User: What is the target, and where is its site?

Reply: It is transcription initiation factor IIB from Rhabditida, possibly a single domain. The site is a stretch of helices and loops near the chain's C-terminal end. All structures and binding effects here are a model's presumably reasonable guesses, not measurements.

User: The target sequence is: MADFMSRFCENLYLPNSVQAAATRIAKRAVDMDLVAGRTRIAIAAAAIYMASQASDEKRSAKEIGDVAGAAEITVRQTYKLLYPKAAELFPEDFRFVTPIEALPNS

The starting nanobody, numbered sequentially along its chain, is: EVQLQASGGGLVQAGGSLRLSCAASRSLLLFFIVGWYRQAPGKQRELVASITSLGRIDYPDSVKGRFAISRDNAENTVYLQMNSLKPEDTAVYYCNTEDVNGRQFWGQGTQVTVSS

Co-folded model of the target and the binder:
Amino acid sequence: MADFMSRFCENLYLPNSVQAAATRIAKRAVDMDLVAGRTRIAIAAAAIYMASQASDEKRSAKEIGDVAGAAEITVRQTYKLLYPKAAELFPEDFRFVTPIEALPNS
Amino acid sequence: EVQLQASGGGLVQAGGSLRLSCAASRSLLLFFIVGWYRQAPGKQRELVASITSLGRIDYPDSVKGRFAISRDNAENTVYLQMNSLKPEDTAVYYCNTEDVNGRQFWGQGTQVTVSS
Repeated sequence: MADFMSRFCENLYLPNSVQAAATRIAKRAVDMDLVAGRTRIAIAAAAIYMASQASDEKRSAKEIGDVAGAAEITVRQTYKLLYPKAAELFPEDFRFVTPIEALPNS
Repeated sequence: EVQLQASGGGLVQAGGSLRLSCAASRSLLLFFIVGWYRQAPGKQRELVASITSLGRIDYPDSVKGRFAISRDNAENTVYLQMNSLKPEDTAVYYCNTEDVNGRQFWGQGTQVTVSS
């Protein structure tokens, strides 16, 4: 997980803070059994999508999917499993710039 | 896992002002709605102010023009400025957050007493 997470975030030009958050979100999503049946690539891409969209360095689901080798719809569908649990998934020290209503919800 | 701490209550003369604070253990931007409620003895708990994550604010007619909700996202704190207080504003005041699933988190209340 961590190896290709680092590579994807580098290819997306995302800061270390977003990568750290995405790594935590992905781990927590697996630990909470939110993403049963999803590939590790889909989980990583969705976690990056969530962290990126909450930050000031936003990347689209398509951009992330292109880098990760996942279809845009796969990224968005996996993200939909994460969105209701945002409060539990994000690191407690994450600096939000995007209100929950402005995050993707579909 | 969300902790809310309300403070700033007290005794005040009619016509006076108080400012309530509610400190959250998590970012307020994670919650769809943050609000203040009050409950007087023998009455139902009622909304007195709310603010959404995008900043949309709502007040009931009973407090409109007298109460103002605001927030400081850097400090994870929401405020209720209460002006022109009346004895009927006497109540325990609670802060509350609501997430995207409608799950609610409540703070401990703070007593506001307005003397006539």

Do the binder mutations L to A at position 30 and N to S at 101 reduce binding?

Reply: Yes, they reduce predicted binding. Neither the start nor this variant docks convincingly, so no contacts explain it. The start remains the current lead.

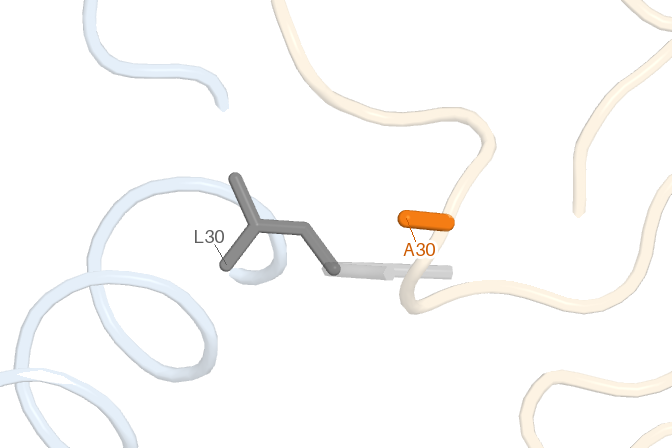
L to A at position 30, with the old binder overlaid on the new pose; close-ups show old side chains gray, new ones orange and any nearby target residues blue. Only one of the repeated predictions is pictured each time, with dashes for its possible hydrogen bonds; a bond that most other predictions lack is treated as absent in the text.

User: In which direction do L to M at position 29, F to R at 32 and R to F at 56 push binding?

Reply: Downward, in the prediction. These CDR1 and CDR2 mutations leave the pose uncertain and are dropped.

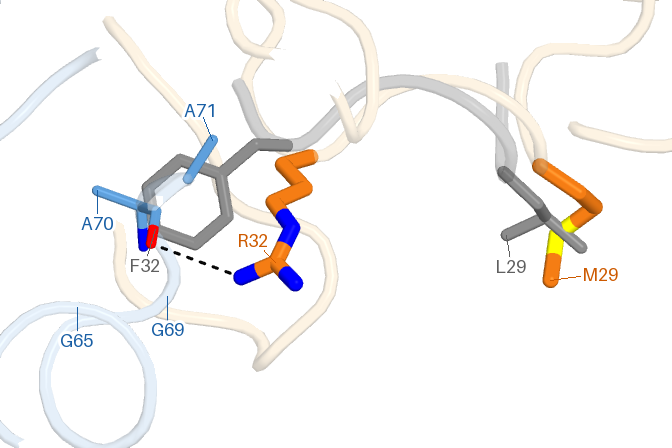
The mutations at 29 and 32 near target G65, G69 and A70, with the old binder overlaid.

User: State how S to W at position 27 and T to R at 52 alter the interaction.

Reply: The modelled interaction is diminished. Larger side chains in CDR1 and CDR2 bring no reliable pose, so the start stays.

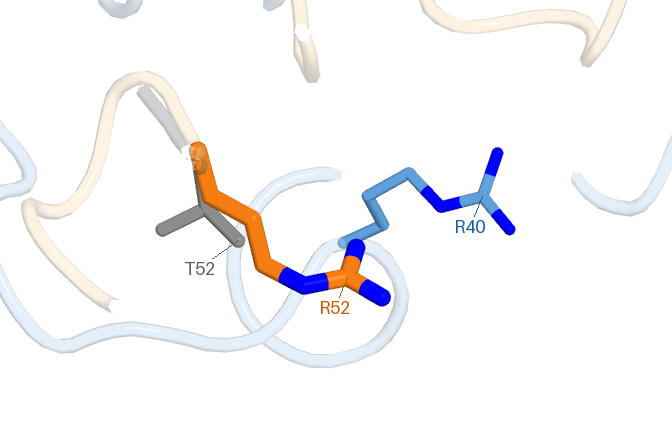
T to R at position 52 near target R40, with the old binder overlaid.

User: Are L to K at position 29 and V to M at 100 gain-of-affinity mutations?

Reply: No, they reduce predicted affinity and are discarded. The binder's placement is still too uncertain to say why.

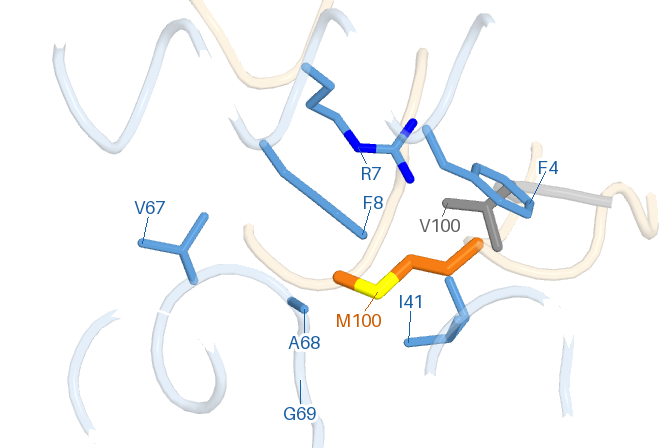
V to M at position 100 near target F4, F8 and V67, with the old binder overlaid.

User: True or false: D to T at position 99 and V to L at 100 would boost affinity.

Reply: True, predicted affinity rises sharply, and this becomes the current lead. A credible pose appears, with CDR3's T99 against target A87 and its L100 against target Y83 and I100. Shedding a charge and lengthening a hydrophobic side chain plausibly suit this nonpolar patch, though neither mutation is tested alone.

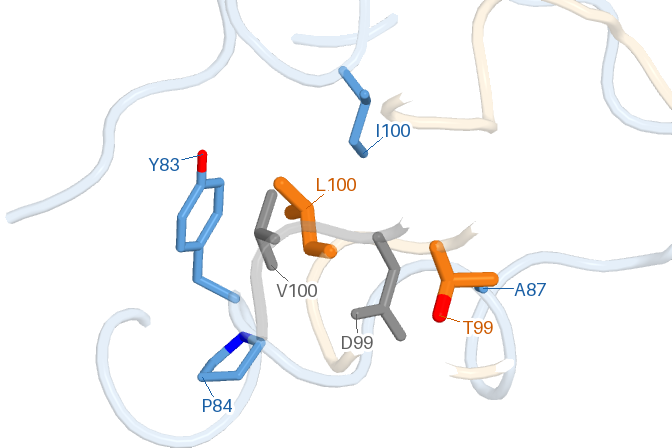
The mutations at 99 and 100 beside target Y83, P84, A87 and I100.

User: Do S to G at position 53, L to F at 100 and R to Y at 103 reduce binding?

Reply: Yes, predicted binding falls steeply and the pose becomes unreliable. In the current lead, CDR2's S53 hydrogen-bonds to target E101, binder L100 meets target Y83 and I100, and binder R103 forms a salt bridge with target E88. Losing the hydroxyl, the leucine's fit or the charge could each matter.

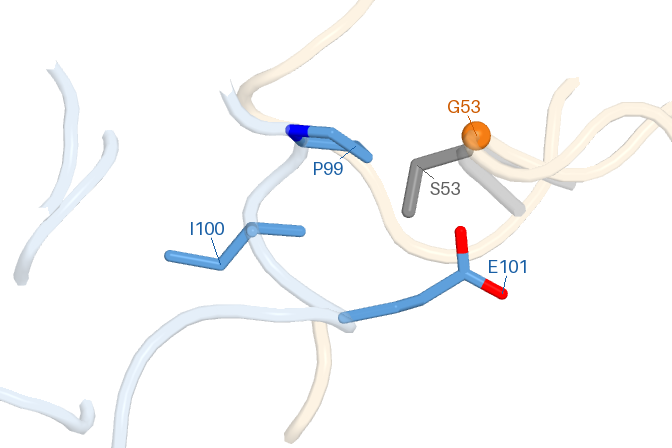
S to G at position 53 beside target P99, I100 and E101.

User: On the current lead, in which direction do L to A at position 30 and N to S at 101 push binding?

Reply: Upward, by the model, and both are kept. Binder A30 retains the leucine's contact with target F96 but gives up A86 and A87, and binder F31 now reaches A87. Binder S101 trades a hydrogen bond to target E88 for contact with P84, while binder L29 leaves target V97. Smaller side chains may let the loops settle closer. The same pair hurts in the first step, so its value apparently depends on the CDR3 around it.

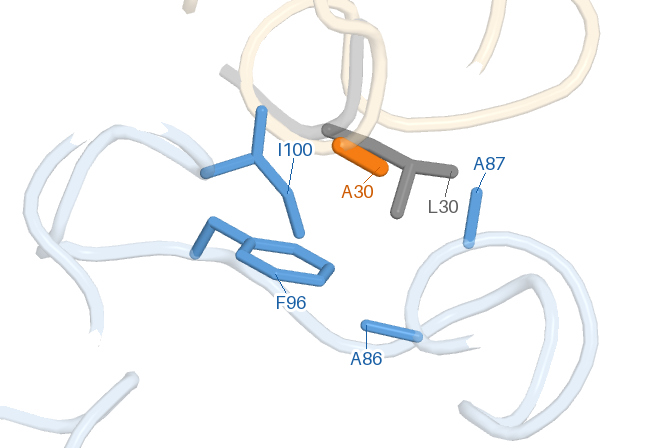
L to A at position 30 beside target A86, A87, F96 and I100.

User: State how I to L at position 33, R to T at 56 and D to N at 58 alter the interaction.

Reply: They leave the predicted interaction about the same and are not adopted. None of these positions steadily touches the target, before or after, although binder S101 loses target P84.

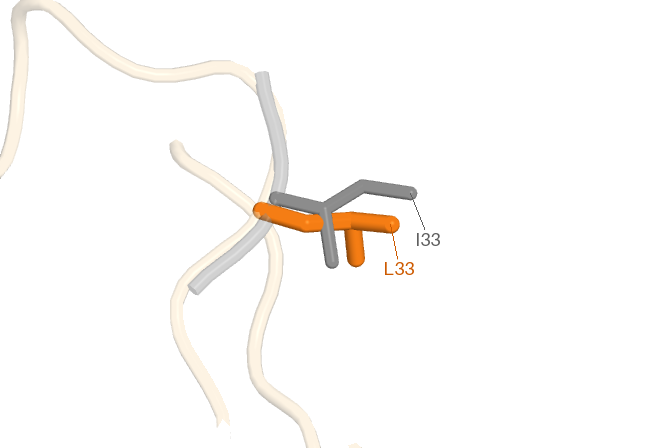
I to L at position 33, with no target residue close enough to draw.

User: Are F to W at position 31 and S to V at 53 gain-of-affinity mutations?

Reply: No, predicted affinity drops greatly, and docking becomes uncertain. Tryptophan may be too bulky where binder F31 meets target A87, and valine lacks the hydroxyl that S53 can offer target E101. The current lead stands.

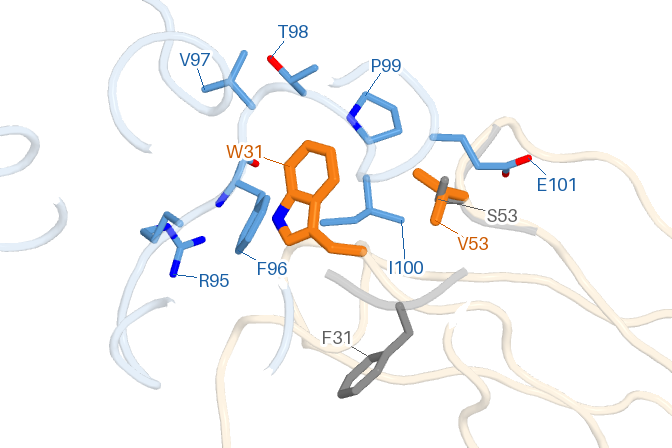
The mutations at 31 and 53 near target F96, P99 and E101, overlaid on the earlier pose.

User: True or false: F to L at position 32 and Q to E at 104 would boost affinity.

Reply: False; predicted affinity goes far down, so both are dropped. Binder 32 still touches target E101, and 104 makes no lasting contact either way. Binder A30 gains target A87, but binder R26 now sits near target R28. Repulsion between those arginines may contribute, though the contacts explain the size of the loss poorly.

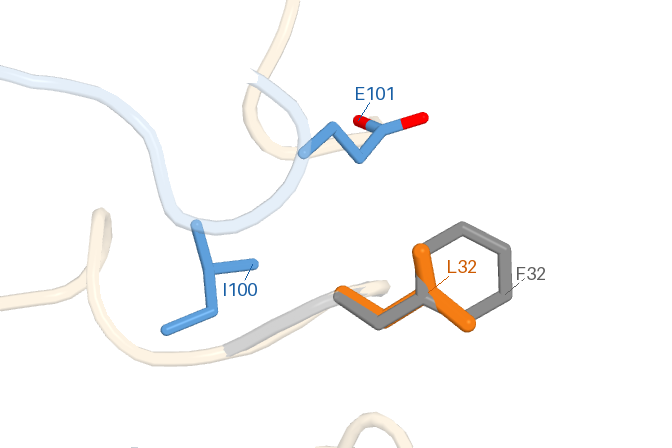
F to L at position 32 beside target I100 and E101.

User: Do L to F at position 29 and F to L at 31 reduce binding?

Reply: Yes, the model has them reducing it. Binder F29 keeps the leucine's contacts with target F96 and P99 and its backbone hydrogen bond to I100, adding V97 and T98. Binder L31, however, loses target A87 and only grazes I100. Broader contact need not mean a better fit, and neither mutation is kept.

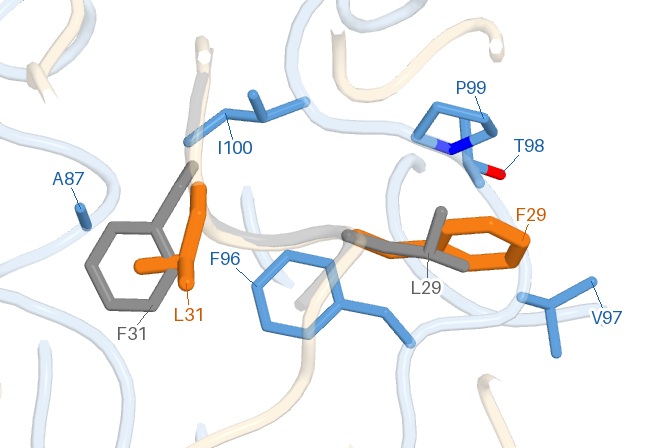
The mutations at 29 and 31 beside target A87 and F96 through I100.

User: In which direction do S to T at position 27, F to P at 31 and L to I at 54 push binding?

Reply: Steeply downward, as computed, leaving no dependable pose. In the current lead, binder S27 touches target F96, F31 touches A87, and L54 lies against P99 and E101. Proline could distort CDR1, and branching near the backbone could crowd the other two positions.

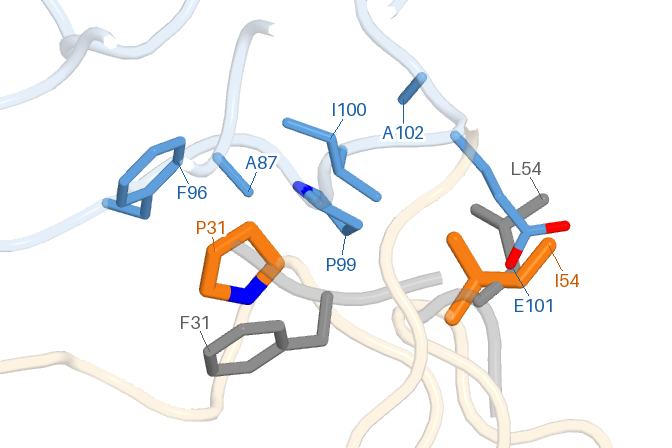
The mutations at 31 and 54 near target A87, P99 and E101, overlaid on the earlier pose.

User: State how L to G at position 54 and L to Q at 100 alter the interaction.

Reply: The predicted interaction is greatly diminished, and the model cannot place the binder reliably. Glycine removes the side chain resting on target P99 and E101, while glutamine brings a polar amide to target Y83, P84 and I100. Both leucines stay, and probably supply useful hydrophobic contact.

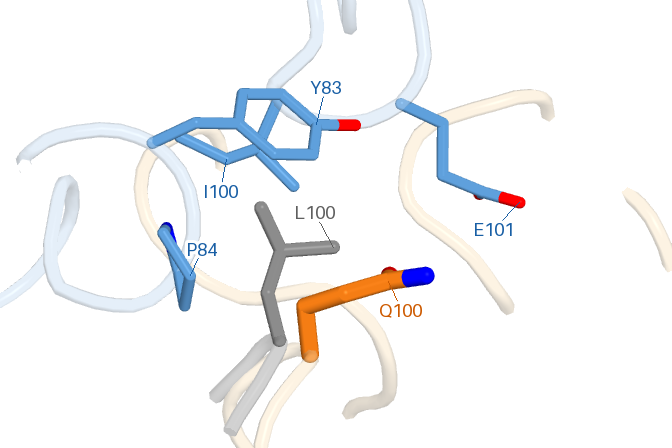
L to Q at position 100 near target Y83, P84 and I100, overlaid on the earlier pose.

User: Are S to N at position 53 and L to H at 54 gain-of-affinity mutations?

Reply: No, expected affinity falls sharply, with no trustworthy pose. Both original residues touch target P99 and hydrogen-bond to E101 through their backbones. Polarity alone seems insufficient here, and the CDR2 tip may need the shapes of serine and leucine, which remain.

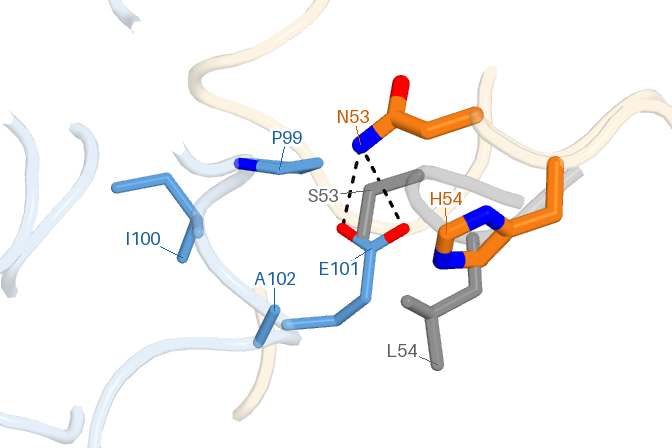
The mutations at 53 and 54 beside target P99 through A102.

User: True or false: L to I at position 28, I to L at 33 and V to L at 34 would boost affinity.

Reply: True, predicted affinity goes up, giving a new current lead. None of the three contacts the target consistently, before or after, so they may act by reshaping CDR1. Binder L29 regains target V97, and binder S101 hydrogen-bonds to E88 while losing its nonpolar contact with P84. Binder F31 leaves target A87, and R103 loses its salt bridge to E88.

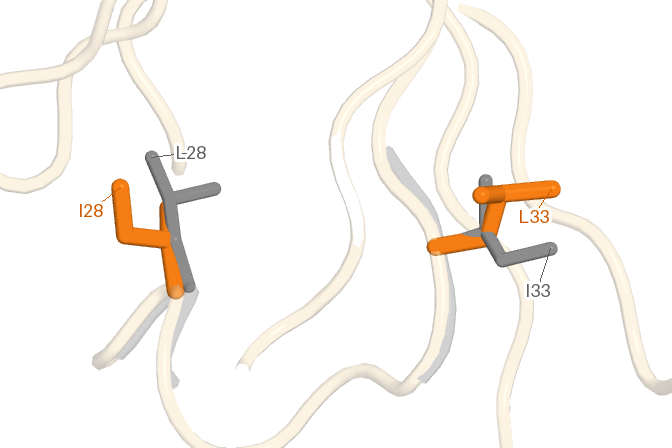
The mutations at 28 and 33, with no target residue close enough to draw.

User: Do R to T at position 56 and D to N at 58 reduce binding?

Reply: No, predicted binding roughly holds. These CDR2 positions again make no stable target contact, though binder L29 slips off target V97. The current lead is unchanged.

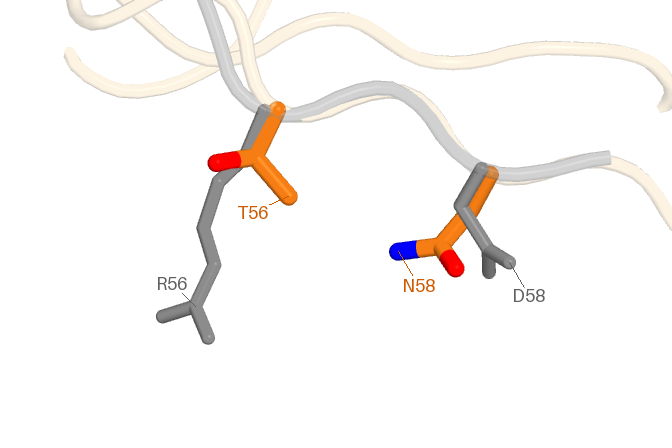
The mutations at 56 and 58, with no target residue close enough to draw.

User: In which direction do L to E at position 33 and R to T at 56 push binding?

Reply: Far downward, in the model; the pose becomes doubtful and both are dropped. Neither original residue steadily touches the target. Since T56 is tolerated in two earlier steps, glutamate is the likelier cause, perhaps disturbing hydrophobic support for CDR1.

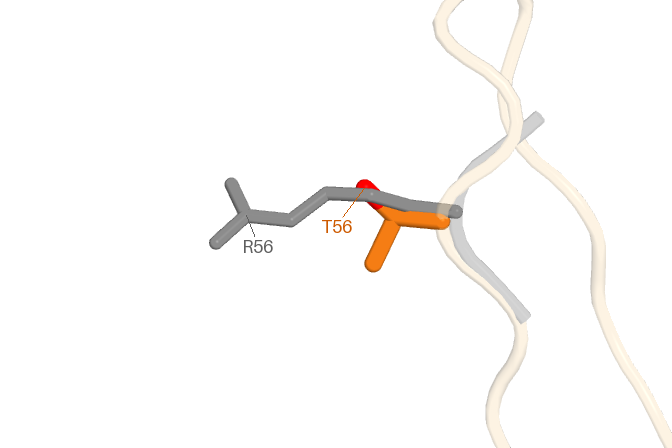
R to T at position 56, overlaid on the earlier pose, with no target residue close enough to draw.

User: State how R to K at position 26 and R to E at 103 alter the interaction.

Reply: The computed interaction is greatly diminished. Binder K26 preserves the arginine's hydrogen bond to the target A87 backbone and its contact with E92. Binder R103 only brushes target E88, but E103 puts a like charge beside it, suggesting repulsion. Binder L29 also loses target V97, and neither mutation is kept.

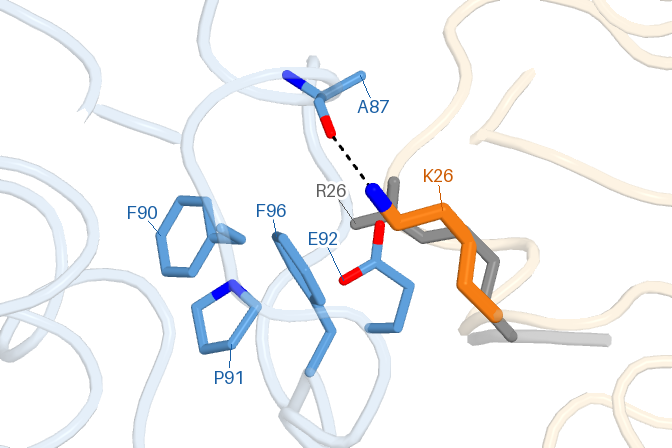
R to K at position 26 beside target A87, F90, E92 and F96.

User: Which design is best overall, and what does this target want?

Reply: The best carries I28, A30, L33, L34, T99, L100 and S101. It has a confidently modelled interface and is predicted to bind far better than the start.

Its sequence is: EVQLQASGGGLVQAGGSLRLSCAASRSILAFFLLGWYRQAPGKQRELVASITSLGRIDYPDSVKGRFAISRDNAENTVYLQMNSLKPEDTAVYYCNTETLSGRQFWGQGTQVTVSS

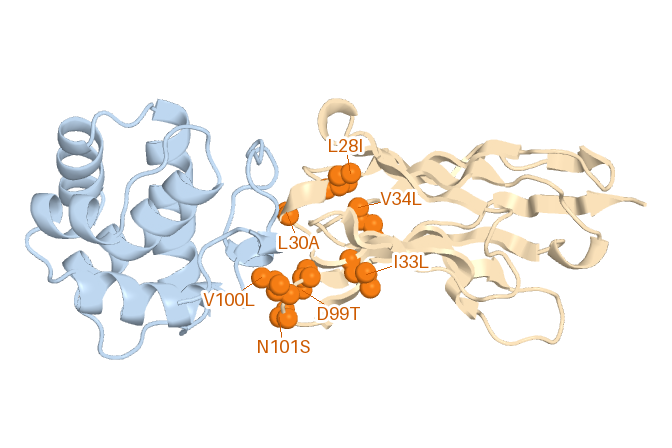
The final complex, with the target pale blue, the binder pale orange and mutated side chains as orange spheres.

The predictions favor a CDR3 with threonine at 99 against target A87, leucine at 100 against Y83, P84 and I100, and serine at 101 joining that threonine in hydrogen-bonding to E88. In CDR2, they favor small hydroxyl side chains at 52 and 53 for target E101, with leucine at 54 over P99. In CDR1, S27, L29 and A30 cover target F96, L29 pairs its backbone with target I100, and R26 reaches A87 and E92. F31, F32 and a hydrophobic residue at 33 look worth retaining, while 56 and 58 tolerate change.

They disfavor replacing binder S53, L54 or L100, and placing acidic side chains at 33 or at 103, beside target E88. Because every step combines mutations, these preferences for individual positions remain inferences.